Engineer: The target is the archaeal 16S rRNA aminocarboxypropyltransferase: MKGAPYPVILHLSQDDPKKCSARKMARMGKARLITRMEQLPYGSILLDPFSGTALSPADRELFLHRGIVAVDCSWKEAESVFDSFRDRHRMQGRTLPMLLASNPTKFGRWGELSTLEALAAAYFILGERETASDMLSIYTWGVRFLETNIEPLEAYAGCRDSAEVVKVQHEFI

The starting minibinder is: QSVLDEFDFDRFSRLAQSKNPRARRYLIYILASIYSYIQSEEEARELMAFLRENFSPKEREEFRRLLRGYDGKFDWDEFEEQ

Predicted starting complex, target first:
């Protein structure tokens, strides 16, 4: 068994198709791509940068039961999009802790992860290291993401809950 | 624009001064990744000066080990003999 639930990506962005990590993940069988809010699973974890709750290992049971969703949209749209559907689909918002982007567009920026990097980080923290590595393998720079961030990722993955992730994060920012 | 201008060197300094060895190792990995994108000798020298100022020879050797496709932009052996 590959273990983890399949991630869902709500793709709202109009990025260059050749450079869209969400589309490549779907084409390579690493994620399910949806384009309409009505397709969102109910009660899933939502990677939500506006959430007040950091993703942590305490979310593993919820993740295994309900899966996880990432949203691929422009930052100008993001706040209204997240407000619009979180309540409607009863989603459990979680913010990723600080990590350094390795994708070519945002290299060197903390917190500005591609959809691929965000999902891989989430899976790693949730105890699915092999799935995280497999996702990242579709790009050369994806391997660099894991290598560069291995110390904070292992520290976050070793935390008990969200409060501990936030505390540990301070050691790496 | 310079690759180095994209980075927060105040945060790098905080990581370099951390008593947590995992935080210092994180910075070493970050700097190794940055080095792979540097295209000028001036930027390479600036990065190496930061390494010399903030890391032990052993830590700098770990940085060297992480370099991908080392291309000779900088005379590593001469740098370490200072």
């Amino acid at each position: 068994m590959k273990g983890a639930p399949y991630p869902v990506i709500l793709h709202l962005s109009q990025d260059d198709p050749k450079k869209c990590s969400a589309r490549k993940m779907a084409r390579m069988g690493k994620a399910r791509l949806i384009t309409r809010m009505e397709q969102l699973p109910y009660g899933s974890i939502l990677l939500d940068p506006f959430s007040g709750t950091a993703l942590s290992p305490a979310d593993r049971e919820l993740f295994l039961h309900r899966g996880i969703v990432a949203v691929d949209c422009s930052w100008k749209e993001a706040e209204s999009v997240f407000d619009s559907f979180r309540d409607r689909h009863r989603m459990q918002g979680r913010t990723l802790p600080m990590l350094l982007a390795s994708n070519p567009t945002k290299f060197g920026r903390w917190g500005e992860l591609s959809t691929l990097e965000a999902l891989a980080a989430a899976y790693f923290i949730l105890g699915e290291r092999e799935t995280a590595s497999d996702m990242l393998s579709i790009y050369t720079w994806g391997v660099r993401f894991l290598e560069t961030n291995i110390e904070p990722l292992e520290a976050y993955a070793g935390c008990r809950d969200s409060a501990e992730v936030v505390k540990v994060q301070h050691e790496f920012i | 624009q310079s690759v180095l201008d994209e980075f927060d060197f105040d945060r790098f300094s905080r990581l370099a001064q951390s008593k947590n060895p995992r935080a210092r190792r994180y910075l070493i990995y970050i700097l190794a990744s940055i080095y792979s994108y540097i295209q000028s000798e001036e930027e390479a020298r600036e990065l190496m000066a930061f390494l010399r100022e903030n890391f032990s020879p052993k830590e700098r050797e770990e940085f060297r080990r992480l370099l991908r496709g080392y291309d000779g932009k900088f005379d590593w052996d001469e740098f370490e003999e200072q």

Analyst: All structures and binding effects discussed here are inferred by computation, not observed.

Engineer: What does p.Ile34Phe do in the binder's third helix?

Analyst: Predicted binding is about unchanged, so the starting design remains the parent. The ring keeps isoleucine's contact with target Phe107 and reaches Gly108, but binder Phe7 loses Phe107, perhaps offsetting the gain.

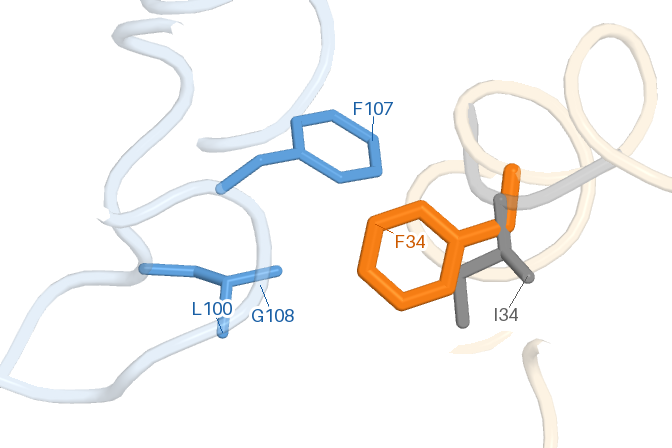
p.Ile34Phe near target Leu100, Phe107 and Gly108, with the old side chain gray, the new one orange and the target's residues blue. Dashes in these pictures mark polar contacts in a single prediction; the text counts only contacts that most of the models share.

Engineer: And p.Tyr37Arg with p.Tyr70Arg?

Analyst: This mutant is predicted to bind better and becomes the parent. Arg37 still rests on target Phe107, though without tyrosine's hydrogen bond to Arg144. In a binder loop, Arg70 replaces a tyrosine that had no steady contact and forms a salt bridge with target Glu147. That may outweigh the like charge of neighboring Arg144, but neither edit is isolated.

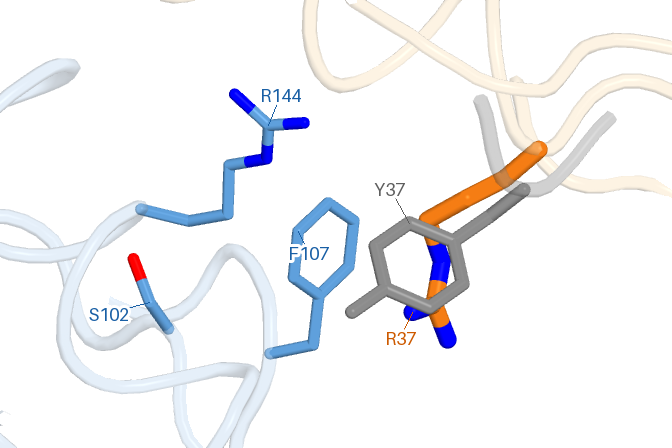
p.Tyr37Arg near target Ser102, Phe107 and Arg144.

Engineer: What about p.Tyr29Arg, also in the third helix?

Analyst: It is a better predicted binder and is carried forward. Arginine preserves the packing against target Thr148 and Ile150 and adds a hydrogen bond to the Glu147 backbone. A long, flexible hydrogen-bond donor seems to suit this spot.

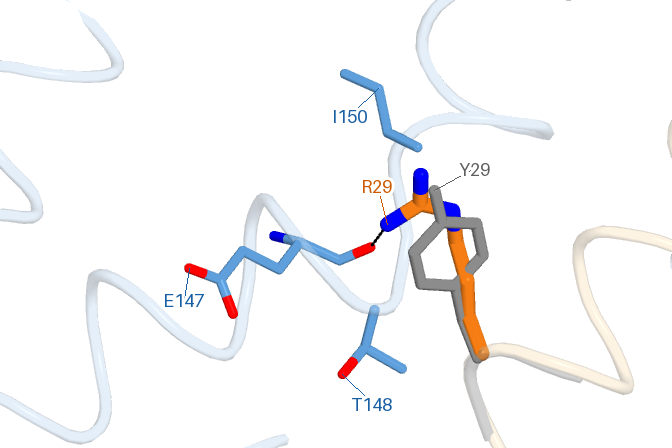
p.Tyr29Arg near target Glu147, Thr148 and Ile150.

Engineer: How does p.Phe7His fare in the first helix?

Analyst: It is predicted to bind about as well, and the parent stays. Histidine keeps target Gly108 but lets go of Phe107, suggesting that this ring contact is dispensable.

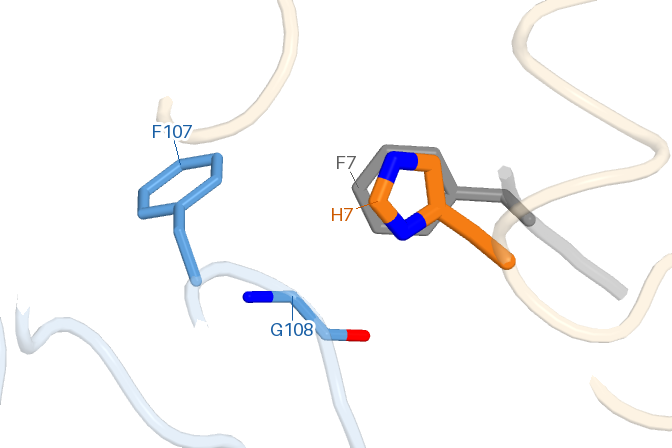
p.Phe7His near target Phe107 and Gly108.

Engineer: Suppose we combine p.Arg25Asn, p.Arg29Ile and p.Arg37Thr?

Analyst: That mutant is predicted to bind far worse. Asn25 has a hydrogen bond to target Glu151 in place of a salt bridge, Ile29 loses the backbone bond and Ile150, and Thr37 leaves Phe107. Binder Arg70 also disengages, so the cost is probably shared.

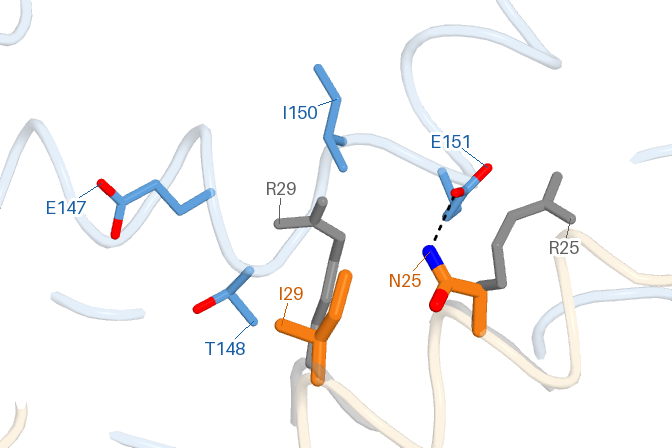
p.Arg29Ile and p.Arg25Asn near target Glu147, Thr148, Ile150 and Glu151.

Engineer: What of p.Phe7Gln, p.Ala23Tyr, p.Arg29Gln and p.Ile30His?

Analyst: They give a far poorer predicted binder, with no reliable placement on the target. Tyrosine might crowd target Glu171 and Phe172, which Ala23 only grazes, and histidine brings polarity to where Ile30 meets Leu100 and Trp110. Both explanations are tentative.

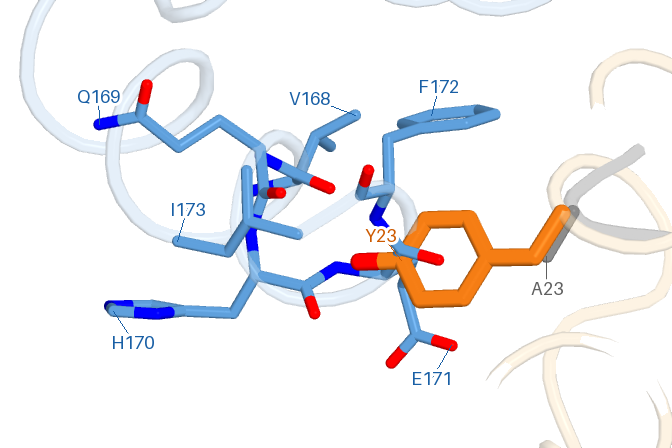
p.Ala23Tyr, overlaid on the parent's pose, near target Val168, Glu171, Phe172 and Ile173.

Engineer: And p.Arg29Leu, p.Arg37Ile, p.Arg70Leu and p.Asp71Met?

Analyst: This mutant is predicted to bind much worse. Ile37 holds on to target Phe107 and Met71 makes no lasting contact, while the leucines give up the hydrogen bond and salt bridge to Glu147. Binder Lys73 pairs with that glutamate instead, apparently without making up the loss.

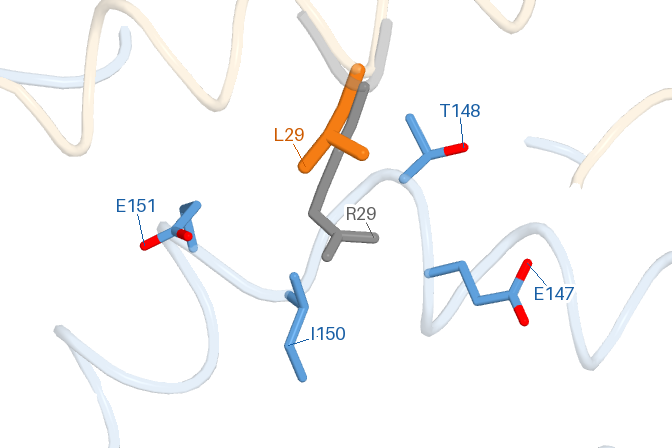
p.Arg29Leu near target Glu147, Thr148, Ile150 and Glu151.

Engineer: What happens with p.Arg22His, p.Arg25His and p.Ile30Asn?

Analyst: The result is a much poorer predicted binder whose position is uncertain. Both arginines form salt bridges with target Glu151 in the parent, a role that shorter, mostly neutral histidines are unlikely to fill. Asn30 also replaces a hydrophobic contact with a polar group.

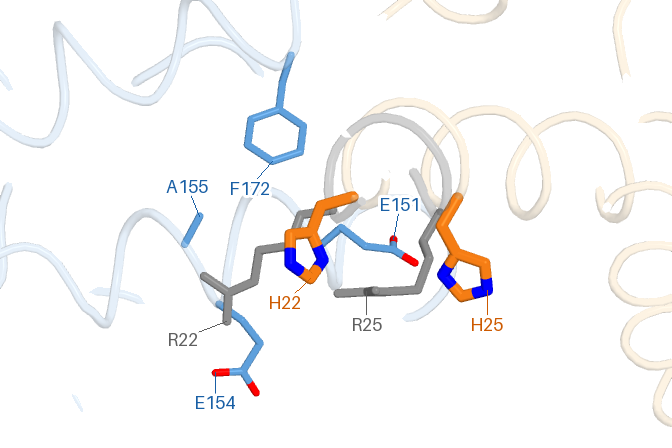
p.Arg22His and p.Arg25His near target Glu151, Glu154, Ala155 and Phe172.

Engineer: How about the charge reversals p.Arg11Glu and p.Arg70Glu?

Analyst: The pair is predicted to bind far worse. In the second helix, Glu11 abandons target Trp110 and Ile173. Glu70 loses Arg144 and Glu147, and the latter may repel it.

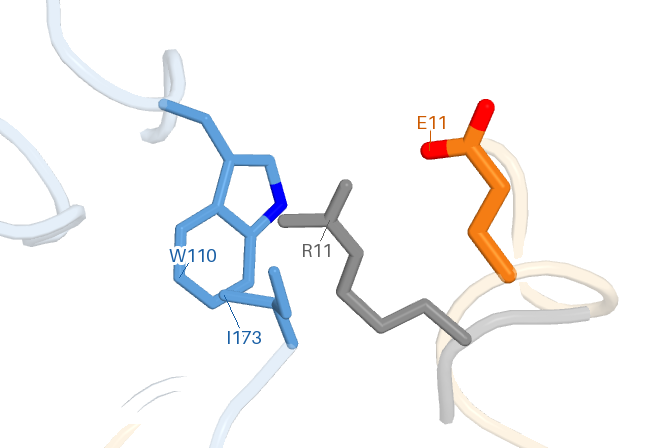
p.Arg11Glu near target Trp110 and Ile173.

Engineer: And p.Arg22Leu, p.Tyr26Lys and p.Arg29Ile?

Analyst: A far poorer predicted binder emerges, with no dependable pose. In the parent, Tyr26 lies against target Thr148, Pro152 and Phe172 and hydrogen-bonds to Asn149. Lysine lacks that broad ring, and the other edits remove polar links to Glu151 and Glu147, so any of them could matter.

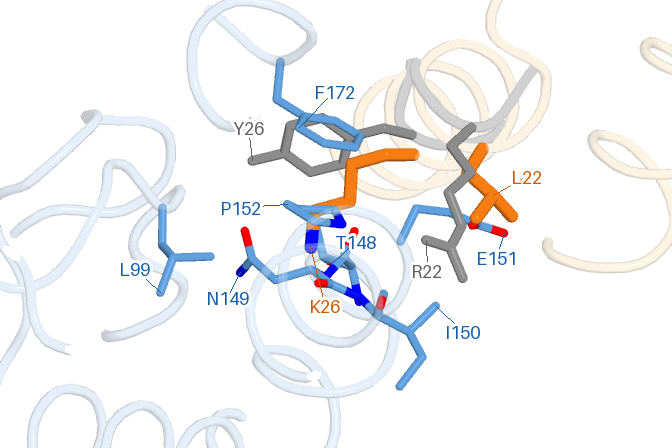
p.Tyr26Lys and p.Arg22Leu, overlaid on the parent's pose, near target Asn149, Glu151, Pro152 and Phe172.

Engineer: What do p.Arg11Asn and p.Arg25Trp do?

Analyst: This mutant is predicted to bind much worse. Asn11 only brushes target Trp110 and Ile173, perhaps being too short. Trp25 touches Glu151 but cannot pair with its charge, and binder Arg29 loses its backbone bond.

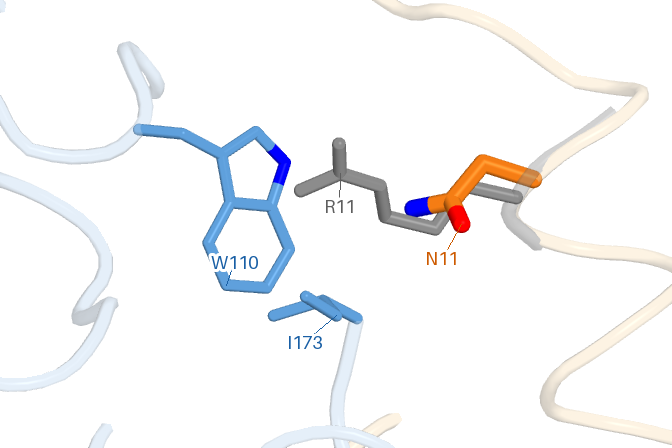
p.Arg11Asn near target Trp110 and Ile173.

Engineer: And p.Arg11Gln with p.Arg29Asn?

Analyst: Predicted binding holds about level, so the parent is retained. Gln11 keeps target Trp110 and Ile173 and hydrogen-bonds to Trp110 and the Phe172 backbone. Asn29 loses Ile150 but preserves the bond to the Glu147 backbone. Neither position seems to require a positive charge.

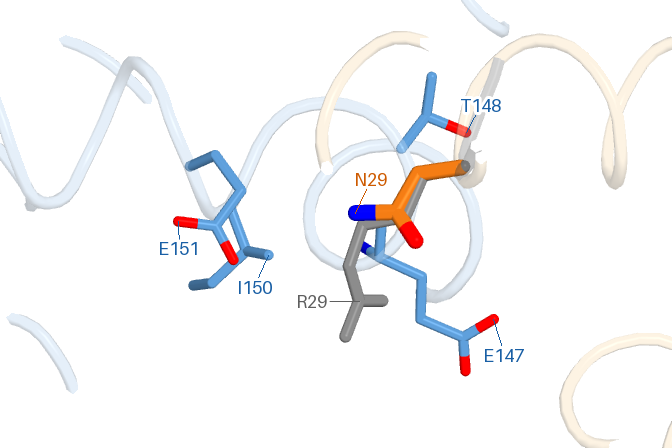
p.Arg29Asn near target Glu147, Thr148, Ile150 and Glu151.

Engineer: What about the aromatics p.Arg22Tyr, p.Tyr26Trp and p.Arg70Tyr?

Analyst: They make a much poorer predicted binder. The tyrosines keep some packing but forfeit the salt bridges to target Glu151 and Glu147. Trp26 bonds to the Thr148 backbone instead of Asn149. Added ring surface apparently does not replace those polar interactions.

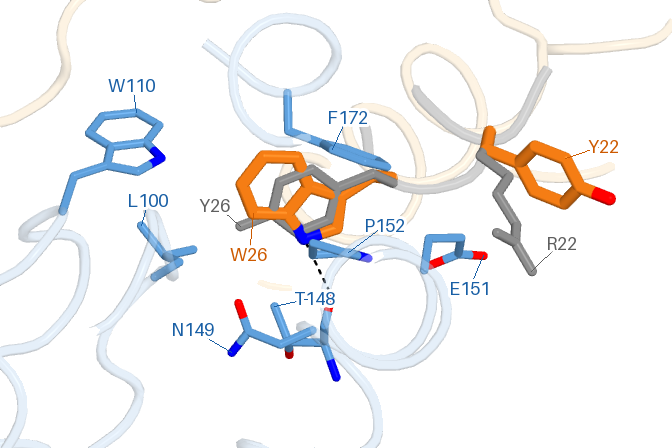
p.Tyr26Trp and p.Arg22Tyr near target Trp110, Thr148, Asn149, Glu151 and Phe172.

Engineer: How do p.Arg14Gly and p.Ile30Met fare?

Analyst: The mutant is predicted to bind worse. Arg14 hardly reaches target Ile173 anyway, and Met30 retains Leu100 and Trp110, so the contacts offer little explanation. Glycine might destabilize the binder's second helix.

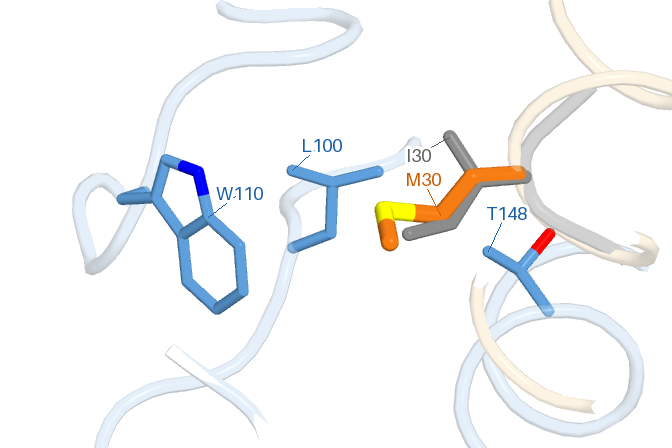
p.Ile30Met near target Leu100, Trp110 and Thr148.

Engineer: And p.Arg22His, p.Ala23Val, p.Tyr26Asp and p.Arg29Phe?

Analyst: This mutant is predicted to bind far worse and cannot be placed with confidence. Asp26 removes the central ring and puts a negative charge near target Glu151, just as Arg22's positive charge goes. Phe29 cannot donate a side-chain hydrogen bond. Their separate effects are unknown.

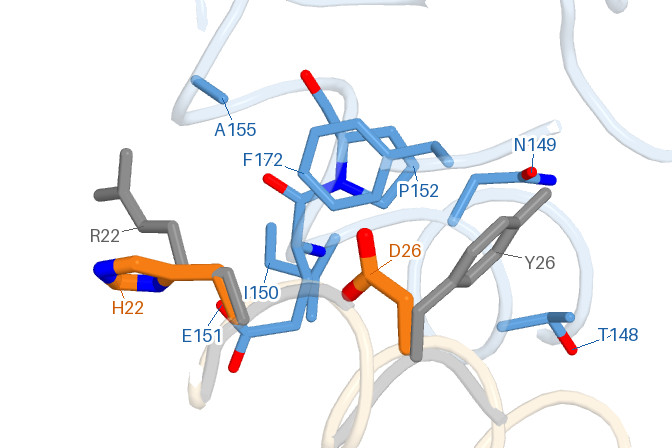
p.Tyr26Asp and p.Arg22His, overlaid on the parent's pose, near target Asn149, Glu151, Pro152 and Phe172.

Engineer: What about p.Phe7His, p.Phe12Leu, p.Ser33Ala and p.Glu43Asp?

Analyst: Together they give a better predicted binder, the new parent. The contacts do not show why: His7 keeps only target Gly108, Leu12 loses a faint touch on Trp110, Ala33 stays marginal and Asp43 has no steady contact. Since p.Phe7His alone is neutral, the other edits probably contribute, perhaps through alanine's preference for helices.

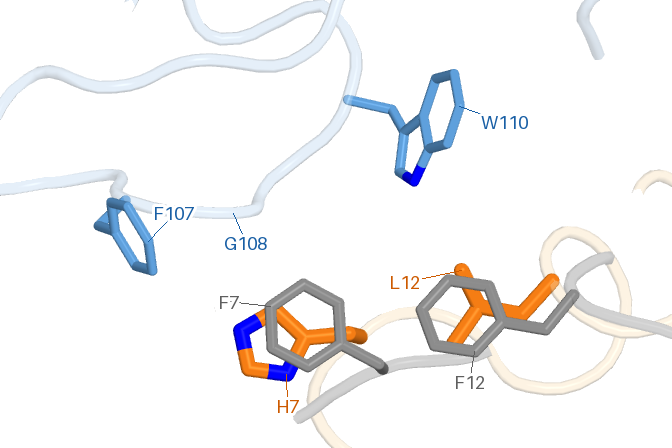
p.Phe7His and p.Phe12Leu near target Phe107, Gly108 and Trp110.

Engineer: And p.Asp8Gly, p.Tyr26Phe and p.Arg37Asn?

Analyst: That mutant is predicted to bind worse, and its pose shifts. Without the hydroxyl, Phe26 loses the bond to target Asn149 and moves toward Met98 and Leu100. Asn37 leaves Phe107, Gly8 makes only a glancing contact, and binder Arg11 loses Trp110 and Ile173. The hydroxyl may help hold the binder in register.

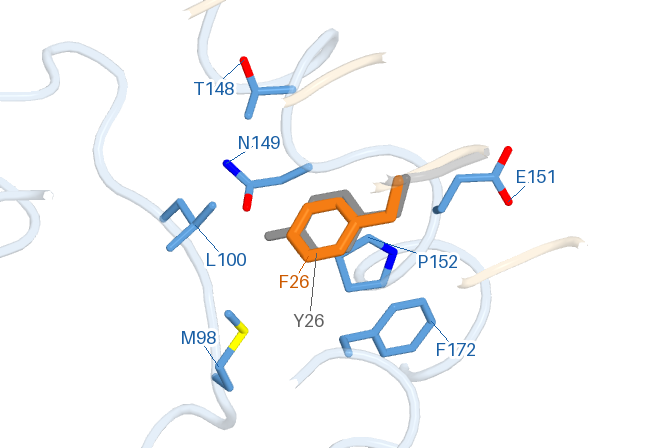
p.Tyr26Phe near target Met98, Leu100, Asn149, Pro152 and Phe172.

Engineer: What do p.Asn20Ser, p.Ile30Val and p.Glu62Leu do?

Analyst: This mutant is predicted to bind better and is kept. In the loop before the third helix, Ser20 hydrogen-bonds to target Glu171, which asparagine only grazed. The smaller Val30 maintains Leu100 and Trp110, and binder Tyr26 gains a hydrogen bond to Trp110. Leu62 has no steady target contact. The new bonds may explain the gain, though no edit is isolated.

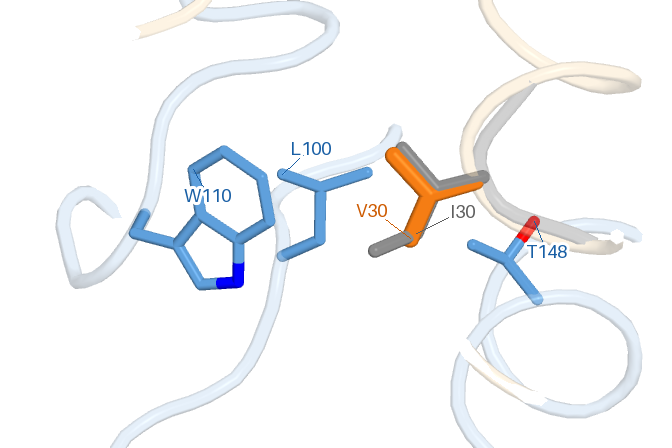
p.Ile30Val near target Leu100, Trp110 and Thr148.

Engineer: Which design is best overall?

Analyst: That last mutant, a far better predicted binder than the start, with a confidently modelled interface. It carries p.Phe7His, p.Phe12Leu, p.Asn20Ser, p.Tyr29Arg, p.Ile30Val, p.Ser33Ala, p.Tyr37Arg, p.Glu43Asp, p.Glu62Leu and p.Tyr70Arg.

Its sequence is: QSVLDEHDFDRLSRLAQSKSPRARRYLIRVLAAIYSRIQSEEDARELMAFLRENFSPKERELFRRLLRGRDGKFDWDEFEEQ

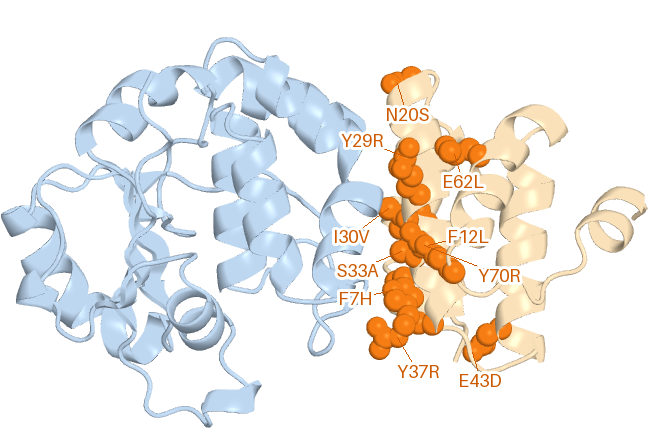
The final complex, with the target pale blue, the binder pale orange and side chains that differ from the start as orange spheres.

Engineer: So what does this target want from a binder?

Analyst: The predictions favor a third helix centered on Tyr26, with its ring against target Pro152 and Phe172 and hydrogen bonds to Asn149 and Trp110. Beside it, they favor valine or isoleucine at binder position 30, facing Leu100 and Trp110.

Around that core, they favor arginines at binder positions 22, 25 and 70, which in the final model pair with target Glu171, Glu151 and Glu147 respectively. Position 29 suits a donor to the Glu147 backbone, such as arginine or asparagine, and position 11 suits arginine or glutamine lying against Trp110 and Ile173. Ser20 bonds to Glu171, and Arg37 covers Phe107.

The predictions argue against replacing Tyr26, making position 30 polar, putting hydrophobic residues at 29, or removing the charges that face the target's glutamates. Most of this evidence comes from combined edits, so it supports the overall pattern more firmly than any single substitution.